# Editing a minibinder against Pcc1, residue by residue

The target is transcription factor Pcc1 from a Desulfurococcaceae archaeon.

Target sequence: MRLGITYRVRADSSVLNALHRALVPEILSLPSTCTGEVSTTQSDLVILVECSSLSKLRAVNNNLIGLVILLLRIVGELSNDRDST

Starting binder: DRDELIRKIVEKLREKLPPNVLPPLRRGEEVVEEVAERLAEELAEEFESEEDRRLARAAARAIVFLIAAEISQNQ

Structure prediction before any mutation:
Amino acid sequence: MRLGITYRVRADSSVLNALHRALVPEILSLPSTCTGEVSTTQSDLVILVECSSLSKLRAVNNNLIGLVILLLRIVGELSNDRDST
Amino acid sequence: DRDELIRKIVEKLREKLPPNVLPPLRRGEEVVEEVAERLAEELAEEFESEEDRRLARAAARAIVFLIAAEISQNQ
Repeated sequence: MRLGITYRVRADSSVLNALHRALVPEILSLPSTCTGEVSTTQSDLVILVECSSLSKLRAVNNNLIGLVILLLRIVGELSNDRDST
Repeated sequence: DRDELIRKIVEKLREKLPPNVLPPLRRGEEVVEEVAERLAEELAEEFESEEDRRLARAAARAIVFLIAAEISQNQ
């Protein structure tokens, strides 16, 4: 039995592309008991993770979504700087 | 704490981007992925724990890809 969760992150297309490319190593390094996919739609980054157990899924979810949230904060800070000059 | 970590990452990126990242991306003479990996390694050296290093690498990669896209898009 496989357990899965899907996340949807809405942002500007350039931010979505940057996040997608930045997350590739994280998806490739998932434990063998999990699989993951990252893709973009019109205005969303879609992250799908499936694992063989709830405990594995919860661990991957905490790690990956936590990372995405922190990345959005960092990119937001630096984008504001670039707007100034 | 998370806020302190984010602040440190942002500070270090502000220091490294102008001299090490912007010129290679603007000239277009270096592969964007290579610039991202170089910055990721440089930034990660500033942190000790593996979890902090992981965030730093991902942040460096994300900002390089964003800047490269903005340069290509231009105005």

All structures and binding outcomes here are computed predictions, and none has been measured.

## Round 1: Glu70 to Asp

Binder Glu70, on helix 4, forms a salt bridge with target Arg82. With Asp in its place, the design is about as likely to bind, by the model, so the starting sequence remains the parent, meaning the best design so far and the base for the next edit.

Asp keeps the charge but is one methylene shorter, and it makes no lasting contact with the target. The salt bridge seems to contribute little.

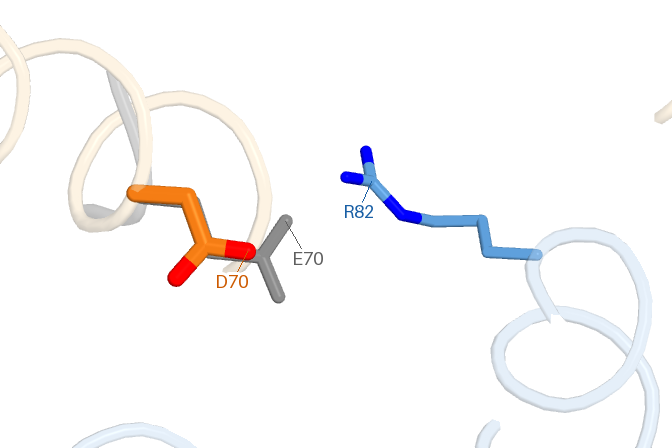
Binder Glu70 to Asp near target Arg82, with the old side chain in gray, the new one in orange and the target residue in blue. In every panel, a dashed line is a polar contact in that particular model; the text follows the consensus of the predictions, so the two can differ.

## Round 2: Arg14 to Tyr

Arg14, on binder helix 1, pairs with target Asp81. Swapping it for Tyr leaves the predicted chance of binding about level, and Arg stays.

Tyr rests against target Leu78 instead. Other contacts shift too: binder Leu13 leaves that leucine, and binder Arg61 trades a hydrogen bond to the target backbone for a salt bridge with target Glu26. The gains and losses may simply cancel.

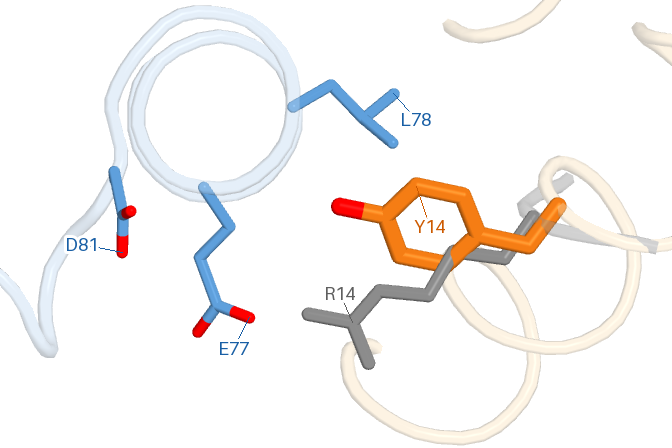
Binder Arg14 to Tyr, with target Glu77, Leu78 and Asp81.

## Round 3: Arg61 to Ile

On helix 4, binder Arg61 hydrogen-bonds to the backbone of target Arg21 and lies against Ala22 and Pro25. The Ile version is more likely to bind, by the model, and becomes the parent.

Ile sits against target Arg21 and Ala22. Nearby, binder Ala62 now reaches target Ala18, while binder Phe65 loses target Ala22. A compact hydrophobic side chain probably suits this surface, formed by alanine and the carbon stem of an arginine, better than a long, charged one does.

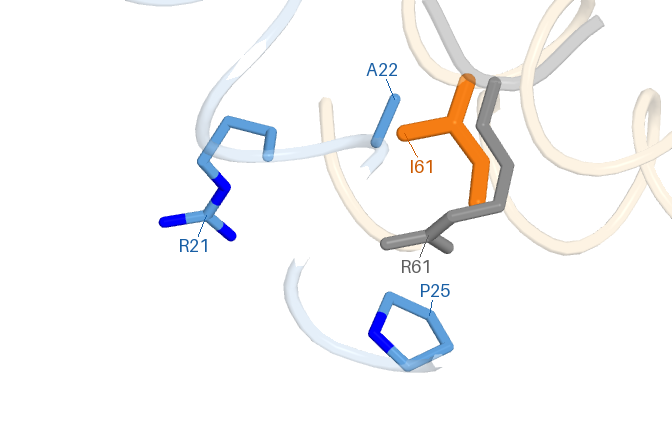
Binder Arg61 to Ile, with target Arg21, Ala22 and Pro25.

## Round 4: Glu70 to Ala

This edit removes the carboxylate that binder Glu70 offers to target Arg82. The model finds binding about equally likely, and the parent is unchanged.

Ala has no stable partner on the target, though binder Leu66 picks up target Ala18 and Val75. Together with the Asp result, this suggests that the bridge to Arg82 is dispensable.

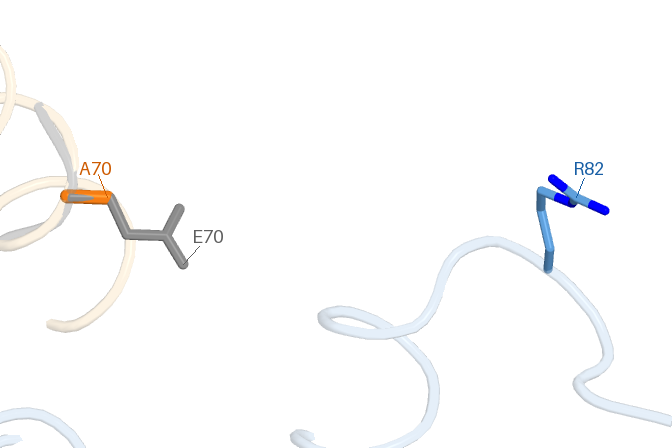
Binder Glu70 to Ala, with target Arg82.

## Round 5: Ile61 to Ala

Binder Ile61, which touches target Arg21 and Ala22, is trimmed to a methyl group. By the model, the result is far less likely to bind, so Ile is retained.

Ala only grazes target Ala22, and binder Ala62 loses target Ala18. New contacts from binder Leu55 and Phe65 do not make up for it. Round 3 therefore seems to involve more than removing a charge: the position apparently needs enough nonpolar bulk to reach the target helix.

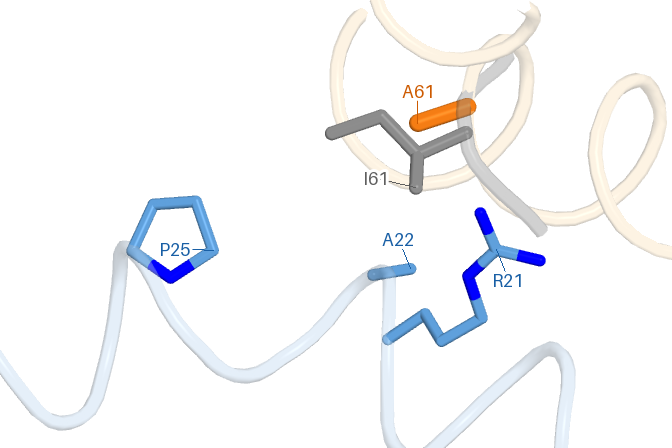
Binder Ile61 to Ala, with target Arg21, Ala22 and Pro25.

## Round 6: Ala58 to Leu

Ala58, on binder helix 4, meets target Leu67 and Leu71. Leu here makes the design much less likely to bind in the prediction, and the edit is dropped.

Leu still touches both leucines and adds target Glu26, but binder Ile61 loses target Arg21. Plausibly the space is only large enough for a small residue, and the extra bulk disturbs the fit of the helix. A hydrophobic patch does not always have room for a larger hydrophobic residue.

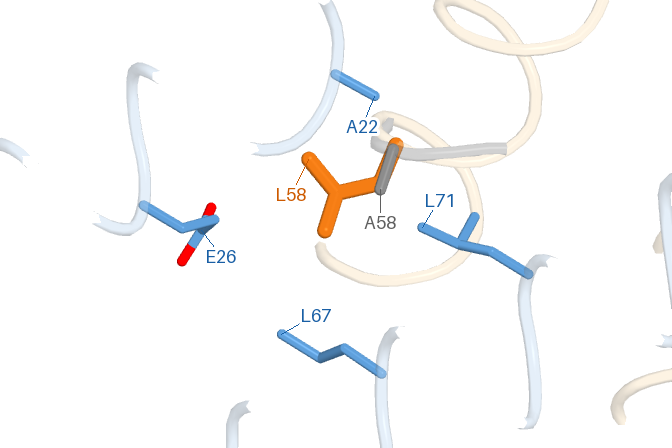
Binder Ala58 to Leu, with target Ala22, Glu26, Leu67 and Leu71.

## Round 7: Arg14 to Leu

Binder Arg14, the salt bridge partner of target Asp81, becomes an aliphatic residue. Binding is about as likely as before, by the model, and the edit is not carried forward.

Leu leans on target Leu78 and Asp81. As with Tyr, packing replaces the charge pair without an evident gain or cost, which points to a permissive position.

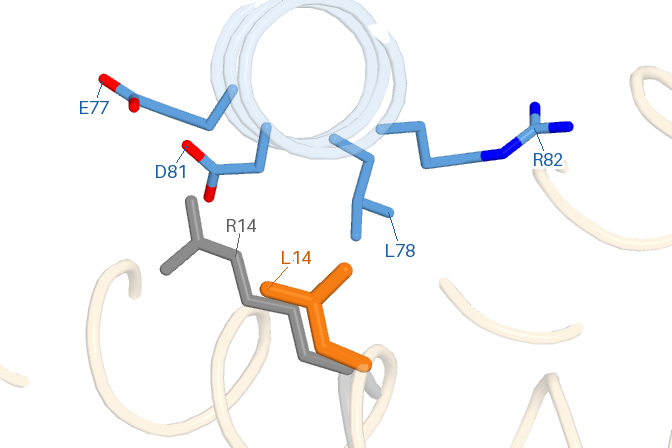
Binder Arg14 to Leu, with target Glu77, Leu78, Asp81 and Arg82.

## Round 8: Ala58 to Glu

An acidic side chain replaces binder Ala58 against target Leu67 and Leu71. The model judges this design far less likely to bind, and Ala stays.

Glu contacts both leucines and target Ala22, and its negative charge sits close to that of target Glu26. Repulsion and the cost of burying a carboxylate probably both hurt. Since uncharged Leu also fares badly, size may be the shared problem.

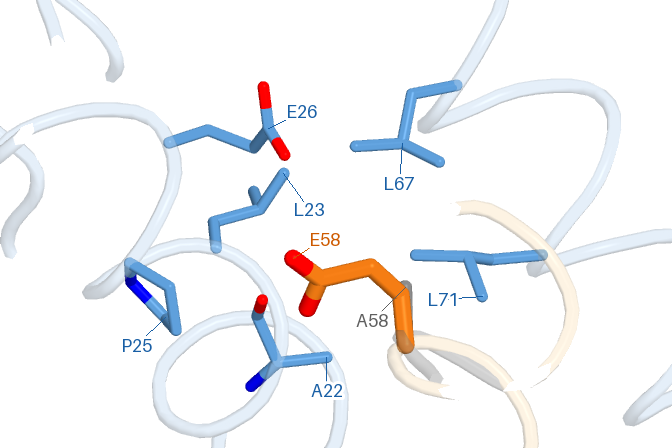
Binder Ala58 to Glu, with target residues including Ala22, Glu26, Leu67 and Leu71.

## Round 9: Arg54 to Phe

Binder Arg54, on helix 4, lies along target Glu26 and forms a salt bridge with it. With Phe, the design is less likely to bind, by the model, so the parent keeps Arg.

The ring touches target Pro25 and Glu26 but cannot pair with the charge, and binder Ala58 loses target Leu67. This salt bridge appears to matter more than those at binder positions 14 and 70, although a single substitution cannot separate charge from shape.

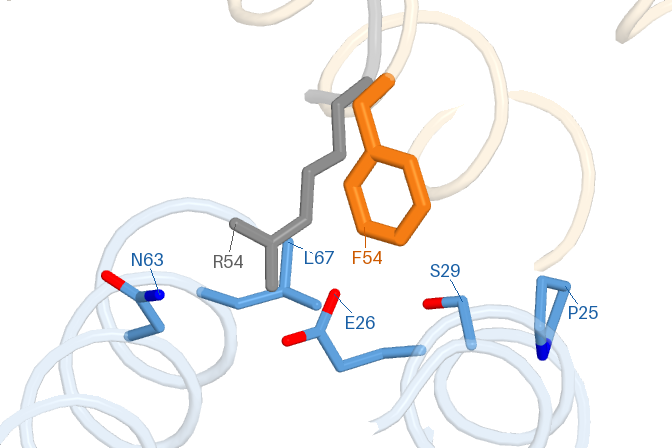
Binder Arg54 to Phe, with target Pro25, Glu26, Ser29, Asn63 and Leu67.

## Round 10: Phe65 to Leu

Phe65, on binder helix 4, covers target Ala18 and Arg21. Changing it to Leu makes predicted binding far less likely, and Phe remains.

Leu touches the same residues, and binder Leu66 even gains target Ala18 and Val75, so the contacts alone do not explain the drop. One possibility is that a broad, flat ring covers the alanine and the arginine side chain better than a branched group can.

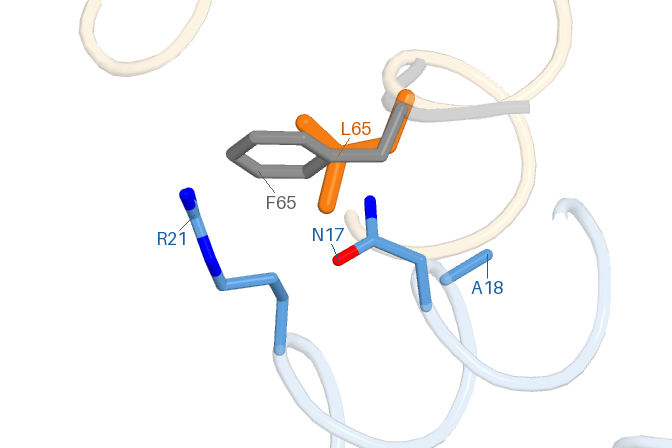
Binder Phe65 to Leu, with target Asn17, Ala18 and Arg21.

## Round 11: Leu13 to Ile

Binder Leu13, on helix 1, touches target Leu78. Its isomer Ile is about as likely to give binding, by the model, and the parent stands.

Ile keeps the Leu78 contact, so the different branching seems acceptable. A salt bridge between Glu33 on binder helix 3 and target Arg21 disappears with no apparent penalty.

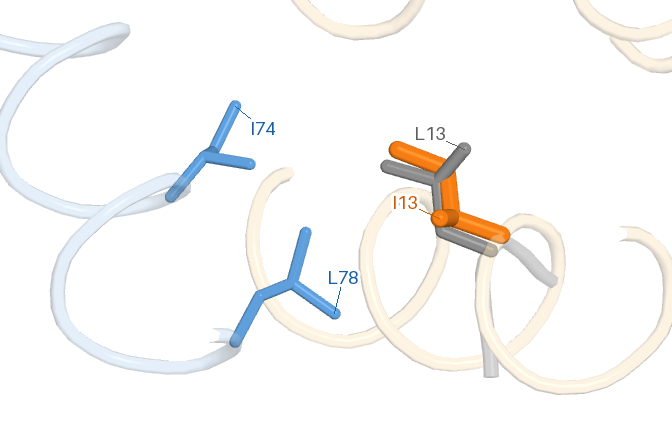
Binder Leu13 to Ile, with target Ile74 and Leu78.

## Round 12: Ala62 to Phe

Ala62, on binder helix 4, contacts only target Ala18. With Phe there, the design is more likely to bind, by the model. It becomes the parent, carrying both Ile61 and Phe62.

The ring spans target Ala18 and Leu19 on one helix and Leu71 and Val75 on another. Binder Leu66 also gains Val75, while binder Leu55 and Ala59 lose target Ile74 and binder Ala58 loses target Leu71. Phe likely fills a hydrophobic groove that Ala leaves open, outweighing those losses. Unlike position 58, about a helical turn away, this site seems to have room to spare.

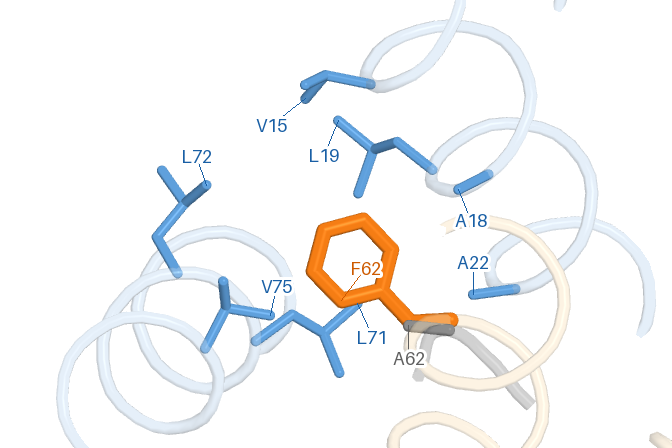
Binder Ala62 to Phe, with target residues including Ala18, Leu19, Leu71 and Val75.

## Round 13: Leu55 to Val

In the new parent, Leu55 on binder helix 4 rests on target Leu70. Val leaves the modelled likelihood of binding essentially unchanged, so Leu is kept.

Val touches target Leu67 and Leu70, binder Ala58 regains target Leu71, and binder Phe62 reaches target Leu72. The surrounding packing seems able to adjust to a smaller hydrophobic residue, with no net benefit.

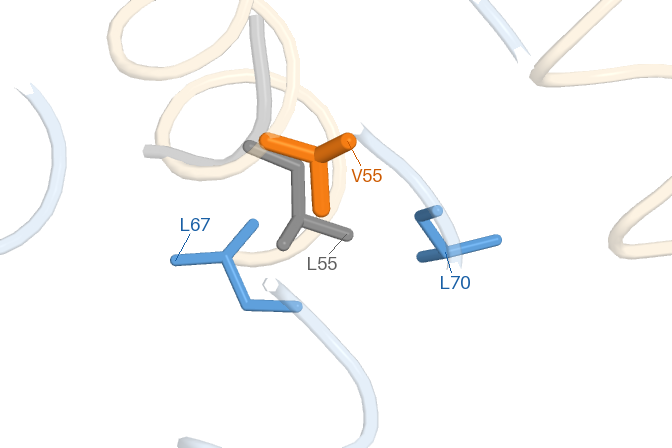
Binder Leu55 to Val, with target Leu67 and Leu70.

## Round 14: Pro24 to Glu

Pro24, on binder helix 2, has no persistent contact with the target. The Glu variant is less likely to bind, by the model, and is set aside.

Glu does not engage the target either, and binder Leu55, Ala58 and Ala59 actually regain contacts, so the interface offers no explanation. Proline restricts the backbone and may help shape this part of the binder.

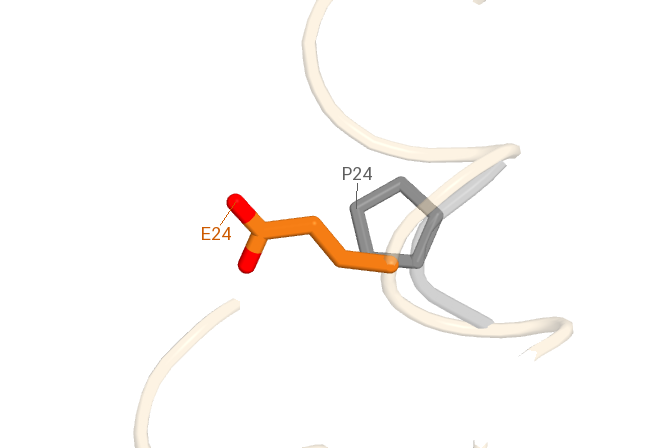
Binder Pro24 to Glu, with no target residue near enough to show.

## Round 15: Leu13 to Met

A more flexible side chain replaces binder Leu13 against target Leu78. The model sees about the same chance of binding, and Leu stays.

Met only brushes target Ile74 and Leu78, while binder Ile63 gains target Ile74 and Val75. Either that compensates, or close packing at position 13 is a minor contribution.

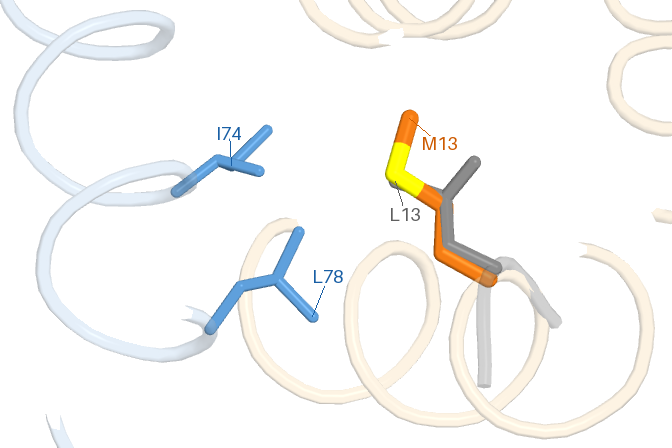
Binder Leu13 to Met, with target Ile74 and Leu78.

## Round 16: Phe65 to Tyr

This edit adds a hydroxyl to the binder ring lying over target Ala18 and Arg21. The design is about as likely to bind as its parent, by the model, and Phe is retained.

Tyr keeps both contacts. Binder Leu55 and Ala59 regain target Ile74, and binder Glu33 loses its bridge to target Arg21. Set beside the Leu result on the earlier parent, this supports the idea that the aromatic ring is what counts.

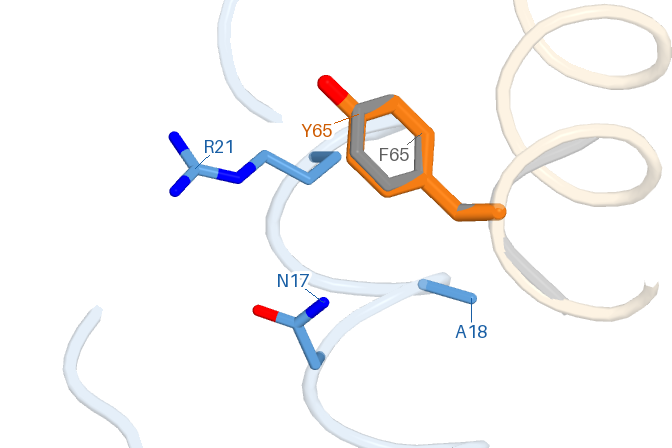
Binder Phe65 to Tyr, with target Asn17, Ala18 and Arg21.

## Round 17: Glu48 to Ser

Glu48 sits in a binder loop and has no regular partner on the target. With Ser, predicted binding is neither clearly more nor less likely, and the parent carries on.

Ser also stays clear of the target, and no other contacts change. The charge here is probably unimportant to the interface.

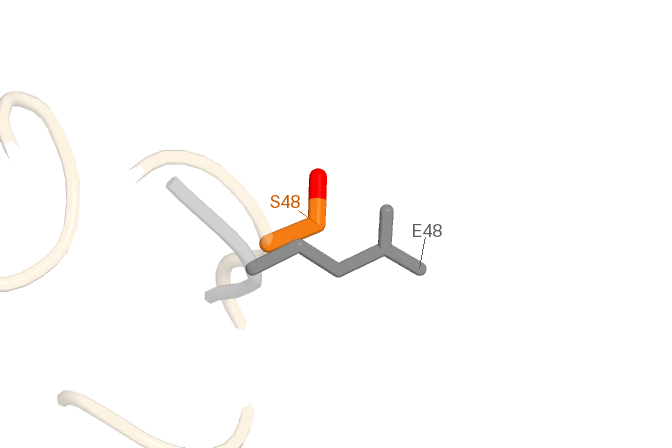
Binder Glu48 to Ser, with no target residue within drawing range.

## Round 18: Arg2 to Asp

Binder Arg2, on helix 1, lies against target Leu70. Reversing its charge with Asp leaves the design about as likely to bind, by the model, and the edit is not adopted.

Asp still touches Leu70, while binder Leu55 and Ala59 recover target Ile74 and binder Ala58 recovers target Leu71. The contact with Leu70 presumably depends little on charge.

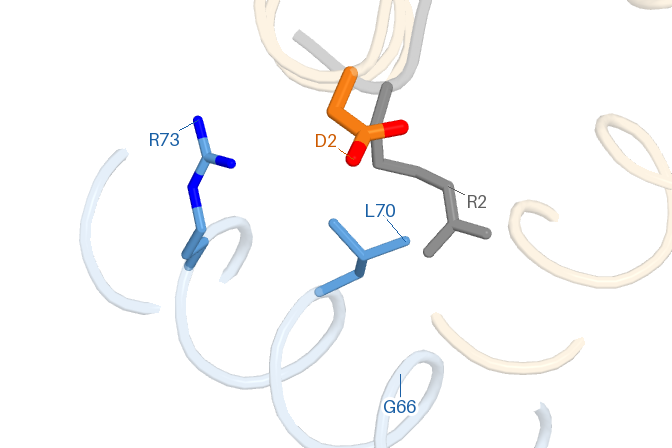
Binder Arg2 to Asp, with target Gly66, Leu70 and Arg73.

## Round 19: Arg14 to Gln

In this parent, binder Arg14 only skims target Glu77 and Leu78. Gln makes little difference to how likely the model finds binding, so Arg remains.

Gln settles against Leu78. Aromatic, aliphatic and neutral polar replacements have each matched Arg, suggesting that the interface asks little of this position.

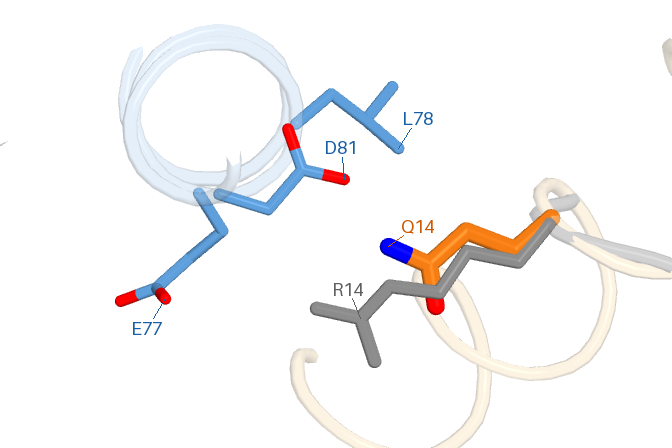
Binder Arg14 to Gln, with target Glu77, Leu78 and Asp81.

## The resulting design

The best design is the one from round 12, which combines Arg61 to Ile with Ala62 to Phe. By the model, it is far more likely to bind than the starting binder, and its interface is predicted with confidence.

Final binder: DRDELIRKIVEKLREKLPPNVLPPLRRGEEVVEEVAERLAEELAEEFESEEDRRLARAAAIFIVFLIAAEISQNQ

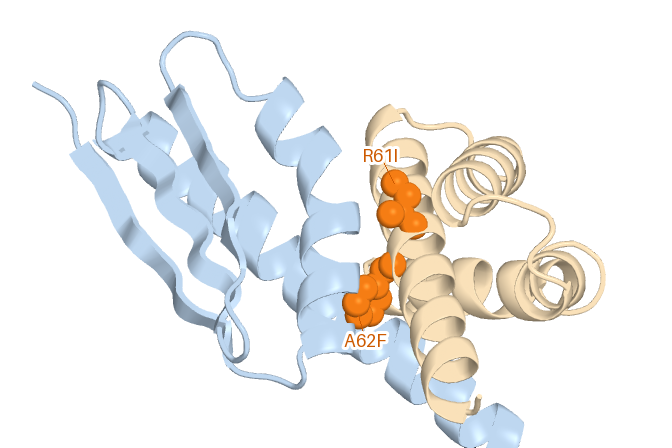
The final complex, with the target in pale blue, the binder in pale orange, and binder Ile61 and Phe62 as orange spheres.

## What Pcc1 wants from a binder

The predictions favor a mostly hydrophobic face on binder helix 4, with each side chain sized to its site. Position 62 does well with a large ring reaching target Ala18, Leu19, Leu71 and Val75. Position 61 favors Ile over Arg or Ala against target Arg21 and Ala22. Position 65 favors an aromatic residue, Phe or Tyr, over target Ala18 and Arg21. Position 58 is best left small, and Arg at 54 is favored beside target Glu26.

Binder Ile6, Ile9, Val10, Leu13, Leu55, Ile63 and Leu66 extend the modelled hydrophobic contact along target Leu70, Ile74, Val75 and Leu78, and binder Asp3 pairs with target Arg73. Of these, only positions 13 and 55 are tested, and both accept other hydrophobic residues. Binder positions 2, 14, 48 and 70 tolerate every replacement tried.

The predictions argue against bulk or negative charge at binder position 58, trimming 61 to Ala, giving up the ring at 65, and trading Arg54 for Phe. They also favor keeping binder Pro24 over Glu, even though neither holds a contact with the target.